# Mutations in a minibinder against a DUF7344 protein

The target is a DUF7344 domain-containing protein from Haladaptatus.

Target sequence: MNDSEKRLDNIETVRNHPEEAYEPTLSSETIARVLKNQRRETICRVLANGSNVTTLDELVDTLVELEANATEAEIEPDRESLSIQLHHVHLPLLEDIGLIAYENRCGTVRYWGHSKIEKHLD

Starting binder sequence: MRLTERELDEYAEDARIALPDAEDQELFRGRAGRDRIRRMARRDPESFELYIRQVREGAERVRRERRAAQ

The structures and binding effects described here all come from computation, and none has been measured.

1. The first trial makes S47A and Y51T in helix 4 of the starting binder, and comes out far behind in the prediction. S47 hydrogen-bonds to the target's H88, while Y51 lies against the target's I84, H88 and V89. The variant has no reliable bound position. Losing a hydroxyl and a broad ring probably strips too much from this patch, though their effects cannot be separated.

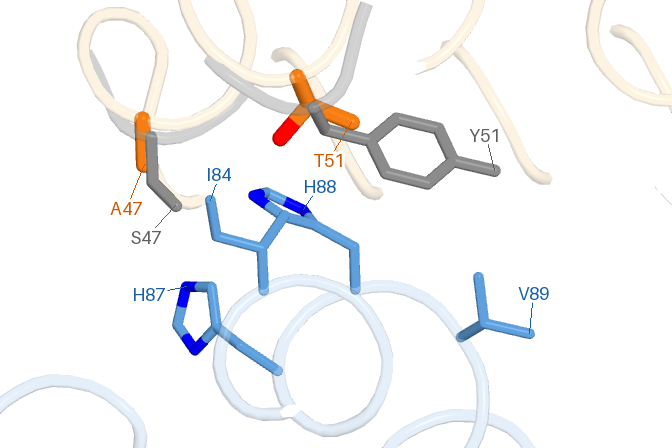
S47A and Y51T laid onto the earlier pose, with old side chains gray, new ones orange, and target I84, H87, H88 and V89 blue. The close-ups each come from a single predicted structure, whose polar contacts are dashed; the text counts only contacts that most of the models share.

2. D44L, in the binder's loop between helices 3 and 4, is expected to hurt badly. The aspartate rests against the target's H87 and hydrogen-bonds to it; with leucine, the binder cannot be placed with confidence. Leucine is similarly branched but has no side-chain acceptor, which suggests that the polar contact matters.

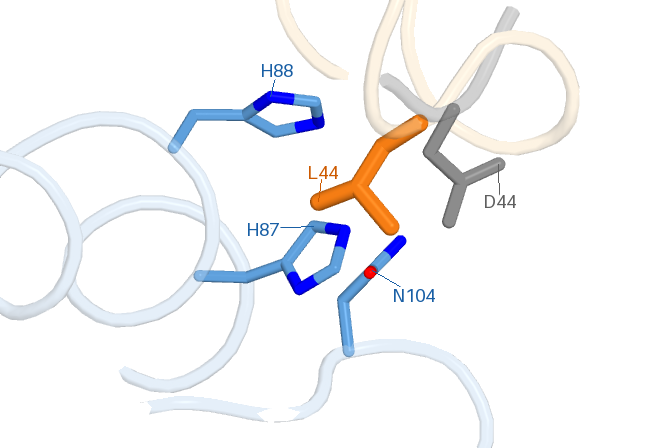
D44L laid onto the earlier pose, with target H87, H88 and N104.

3. With L50R in helix 4, the binder comes out ahead of the starting design in the prediction. Leucine touches the target's I84, whereas arginine forms a salt bridge with the target's E80. Pairing those charges appears to be worth more than the hydrophobic contact it replaces. This becomes the best design so far.

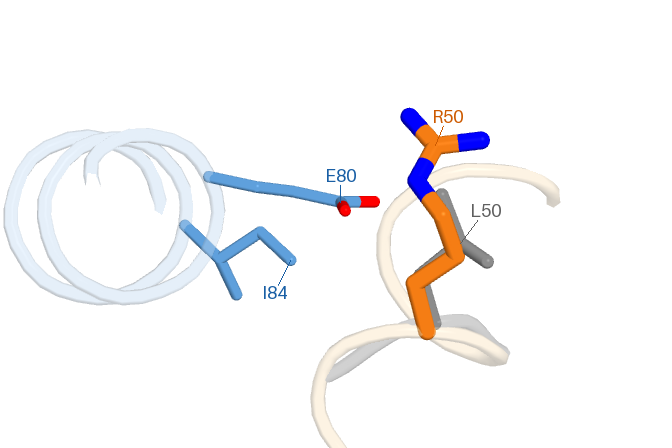
L50R with target E80 and I84.

4. Adding L27I in helix 2 and Y51L in helix 4 puts the binder far behind in the prediction. L27 sits against the target's L93, and Y51 covers the target's I84, H88 and V89. Both replacements are hydrophobic, yet no convincing complex forms. Shape may be the reason, since isoleucine branches nearer the backbone and leucine lacks a flat ring.

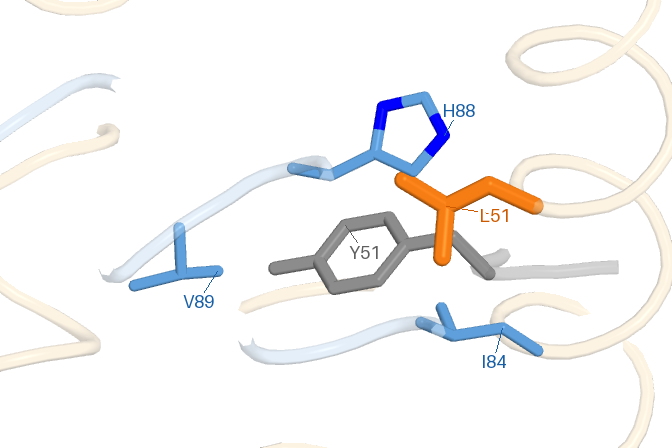
Y51L with target I84, H88 and V89.

5. M40E in helix 3 and Y51F in helix 4 are together expected to help. Methionine only leans on the target's H88; glutamate keeps that contact and adds a hydrogen bond. Phenylalanine covers the same target residues as tyrosine, so the hydroxyl looks dispensable. Elsewhere, binder F48 settles against H88, and binder R43 loses its salt bridge to the target's E95. A better fit around H88 could explain the gain, although neither mutation is tested alone. Both join L50R in the best design so far.

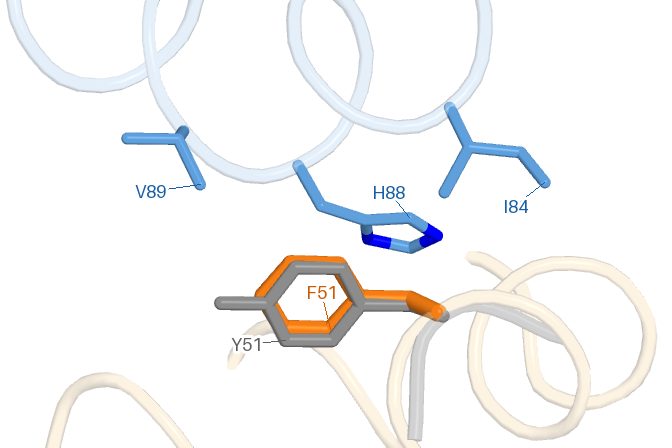
Y51F with target I84, H88 and V89.

6. The helix 4 mutation E49R comes out far behind the best design so far in the prediction. Neither side chain makes steady contact with the target, but the binder shifts. Its D24, R39 and D44 lose their polar links to the target's N37, D96 and H87, respectively. In exchange, binder D21 pairs with target R40, and binder D24 and L27 meet target V89. The charge reversal seems to act indirectly, in a way that contacts at position 49 do not explain.

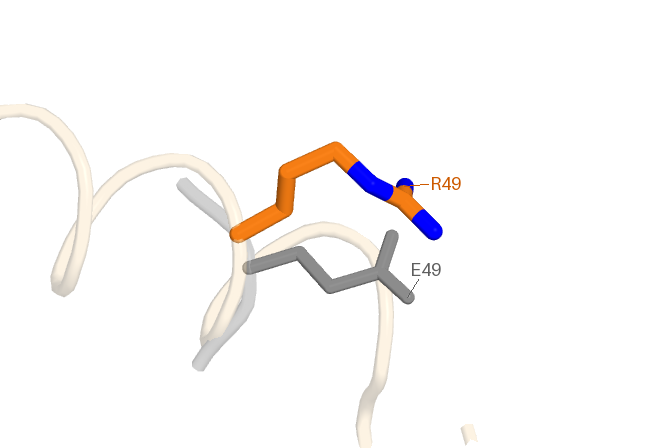
E49R, with no target residue near enough to be drawn.

7. S47Q, also in helix 4, is expected to hurt a great deal. Serine tucks against the target's H88 and hydrogen-bonds to it, while the glutamine variant finds no dependable placement. Glutamine can form hydrogen bonds too, so the likely trouble is its length in a close-fitting spot.

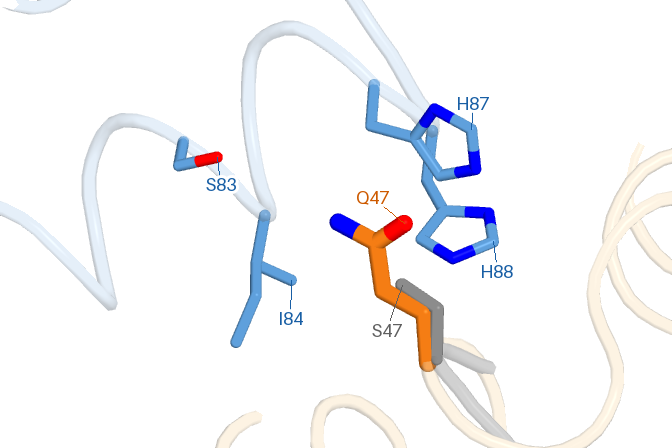
S47Q laid onto the earlier pose, with target S83, I84, H87 and H88.

8. This trial combines R43H in helix 3 with F51L in helix 4, and falls far behind in the prediction. R43 lies against the target's N104 and F51 against its I84, H88 and V89; after the mutations, the binding mode is uncertain. Histidine may lack the reach of arginine, and leucine the breadth of phenylalanine. Either could be responsible.

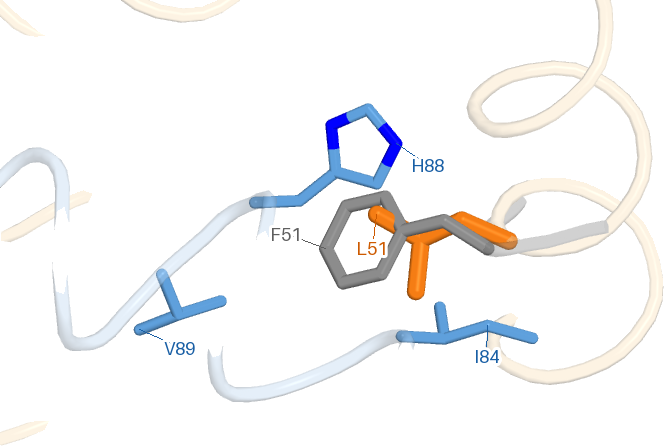
F51L laid onto the earlier pose, with target I84, H88 and V89.

9. Making E40V in helix 3 and F48Q in helix 4 is expected to hurt severely. Both original residues press on the target's H88, with E40 hydrogen-bonding to it and F48 adding a backbone hydrogen bond. The variant does not dock convincingly. Valine cannot replace the carboxylate, nor glutamine the aromatic surface, so the pair plausibly dismantles the seat for H88.

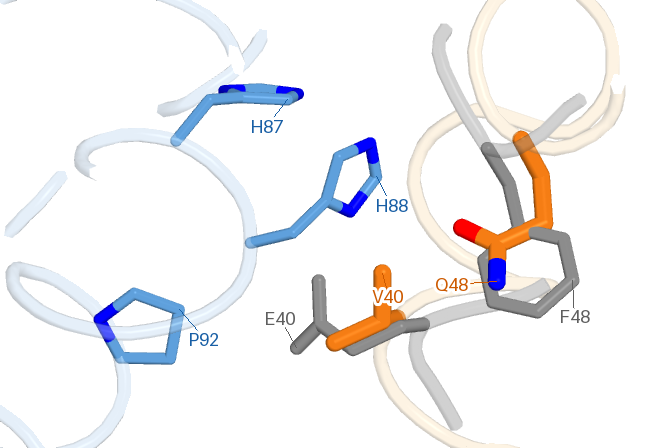
E40V and F48Q laid onto the earlier pose, with target H87, H88 and P92.

10. E40R with F51Y leaves the binder far behind in the prediction. The hydrogen bond from E40 to the target's H88 and the packing of F51 beside it give way to an ill-defined complex. Tyrosine is accommodated in the starting design, so suspicion falls on the long, positive arginine, but the trial does not isolate it.

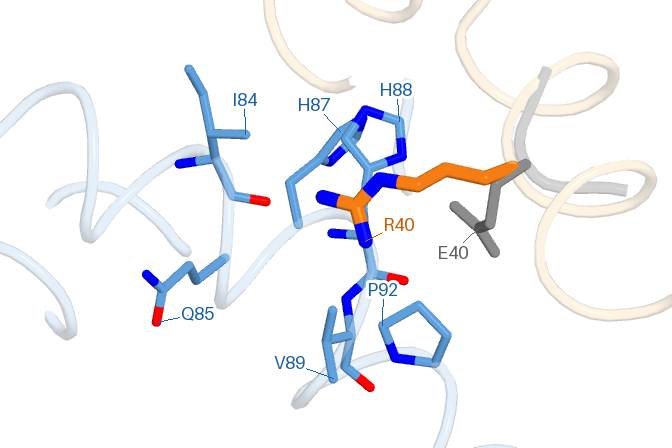
E40R laid onto the earlier pose, with target residues including H87, H88 and P92.

11. The pair E40P and F51A is expected to hurt greatly. E40 and F51 both contact the target's H88, and without them the binder has no settled position. Proline removes the hydrogen-bonding side chain and may distort helix 3, while alanine is probably too small to cover the target's I84 and V89.

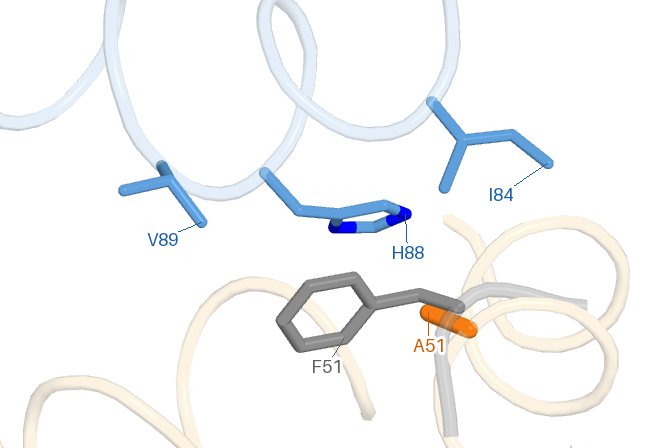
F51A laid onto the earlier pose, with target I84, H88 and V89.

12. With E23M in helix 2 and F51R in helix 4, the design comes out far behind in the prediction. E23 lies against the target's K36, and F51 against its I84, H88 and V89. No trustworthy arrangement emerges for the variant. Removing an acid beside a lysine and putting a charge on a largely hydrophobic patch could each contribute.

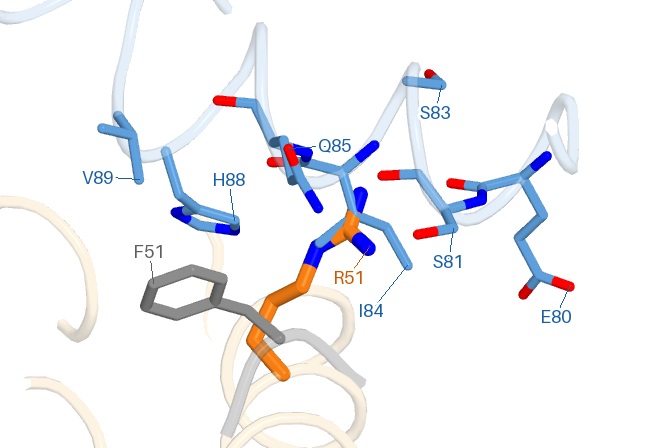
F51R laid onto the earlier pose, with target residues including I84, H88 and V89.

13. D44L in the loop and S47H in helix 4 are expected to hurt substantially. D44 and S47 hydrogen-bond to the target's neighbouring H87 and H88, respectively, and the variant cannot be positioned reliably. D44L alone does similar predicted damage in trial 2, so this says little about histidine at 47, though its ring may crowd the site.

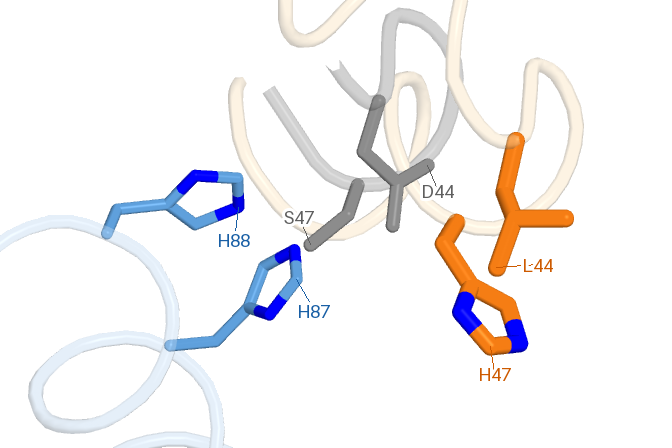
S47H and D44L with target H87 and H88.

14. L19F, in the loop before helix 2, and G58Q, in helix 4, come out ahead in the prediction. L19 has no steady target contact, and phenylalanine only grazes the target's Q85 and V89. Position 58 makes no lasting contact as either residue. The contacts therefore explain little: the ring may fill out the edge of the interface, or glutamine may steady the helix better than glycine. Both mutations enter the best design so far.

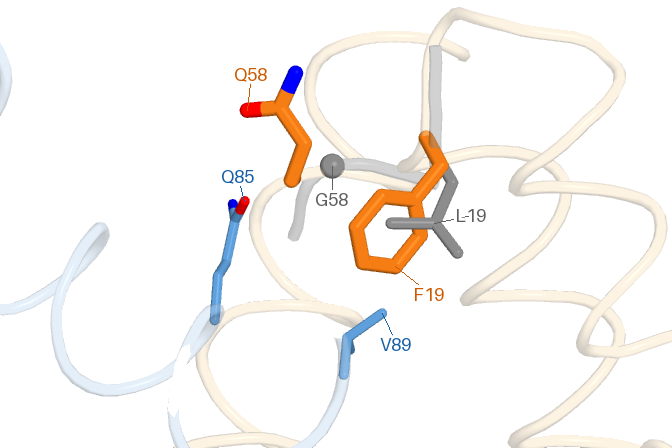
L19F and G58Q with target Q85 and V89.

15. R36F in helix 3 comes out about level in the prediction. Arginine's salt bridge to the target's D96 is exchanged for a ring lying on the target's P92, and binder F19 now rests against target Q85. The added packing seems roughly to offset the lost charge pair. The best design so far keeps R36.

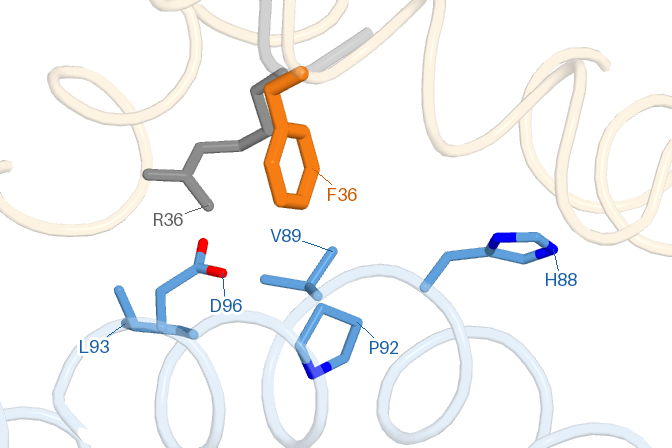
R36F with target H88, V89, P92, L93 and D96.

16. Introducing D24Y in helix 2 and F48T in helix 4 is expected to hurt heavily. D24 hydrogen-bonds to the target's N37 and forms a salt bridge with its R40, while F48 lies against its H88. The variant has no credible bound orientation. Tyrosine is bulky and uncharged, and threonine offers far less surface than phenylalanine, so both sites may suffer.

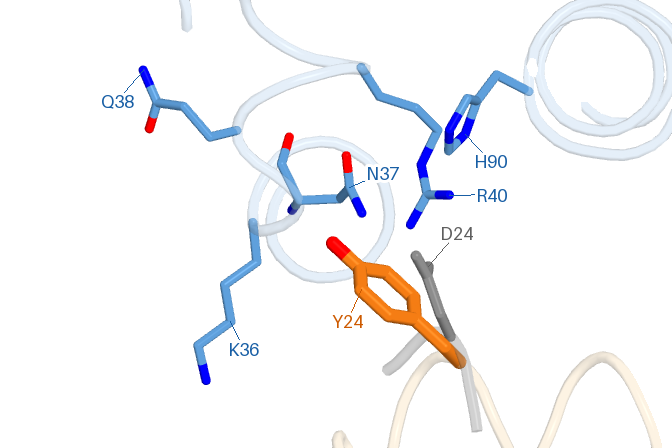
D24Y laid onto the earlier pose, with target residues including N37 and R40.

The overall best design, from trial 14, carries L19F, M40E, L50R, Y51F and G58Q. It comes out far ahead of the start in the prediction, with a confidently modelled interface.

Final binder sequence: MRLTERELDEYAEDARIAFPDAEDQELFRGRAGRDRIRREARRDPESFERFIRQVREQAERVRRERRAAQ

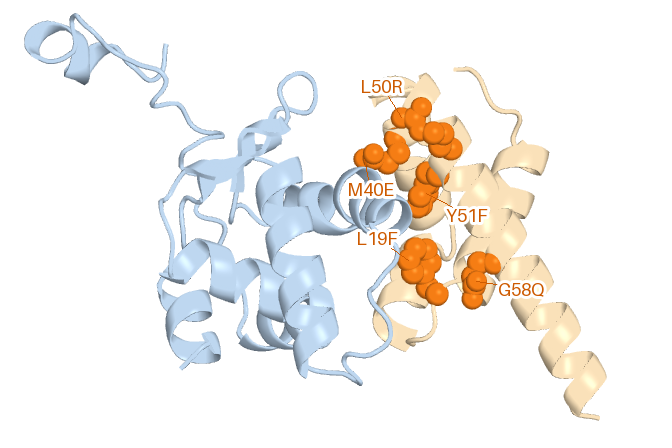
The whole final complex, with the target pale blue, the binder pale orange and the side chains that differ from the start as orange spheres.

The predictions favor a binder built around the target's H88 and the adjacent I84 and V89. On the binder, that means an aromatic ring at 51, phenylalanine at 48, a small hydrogen-bonding serine at 47, and glutamate at 40, where methionine is also tolerated. An aspartate at binder position 44 holds the target's H87. Positions 40, 48 and 51 change only in paired mutations, so their individual preferences are less certain.

Around this centre, the modelled interface has binder D21 and D24 bonded to target N37, D24 also paired with target R40, binder E23 with target K36, and binder L27 against target L93. Binder R43 meets the target's N104 and H87 backbone, and binder Q54 its S81. Binder R36 and R39 pair with target D96, though phenylalanine serves about as well at 36. Arginine is favored over leucine at binder position 50, although its bridge to target E80 is not among the final design's steady contacts. Binder F19 and Q58 are favored as a pair, for unclear reasons.

The predictions argue against leucine at binder position 44, a longer side chain at 47, and combinations that remove the ring at 48 or 51 or the acid at 24. They also disfavor reversing the charge at 49, even though that residue makes no steady contact with the target.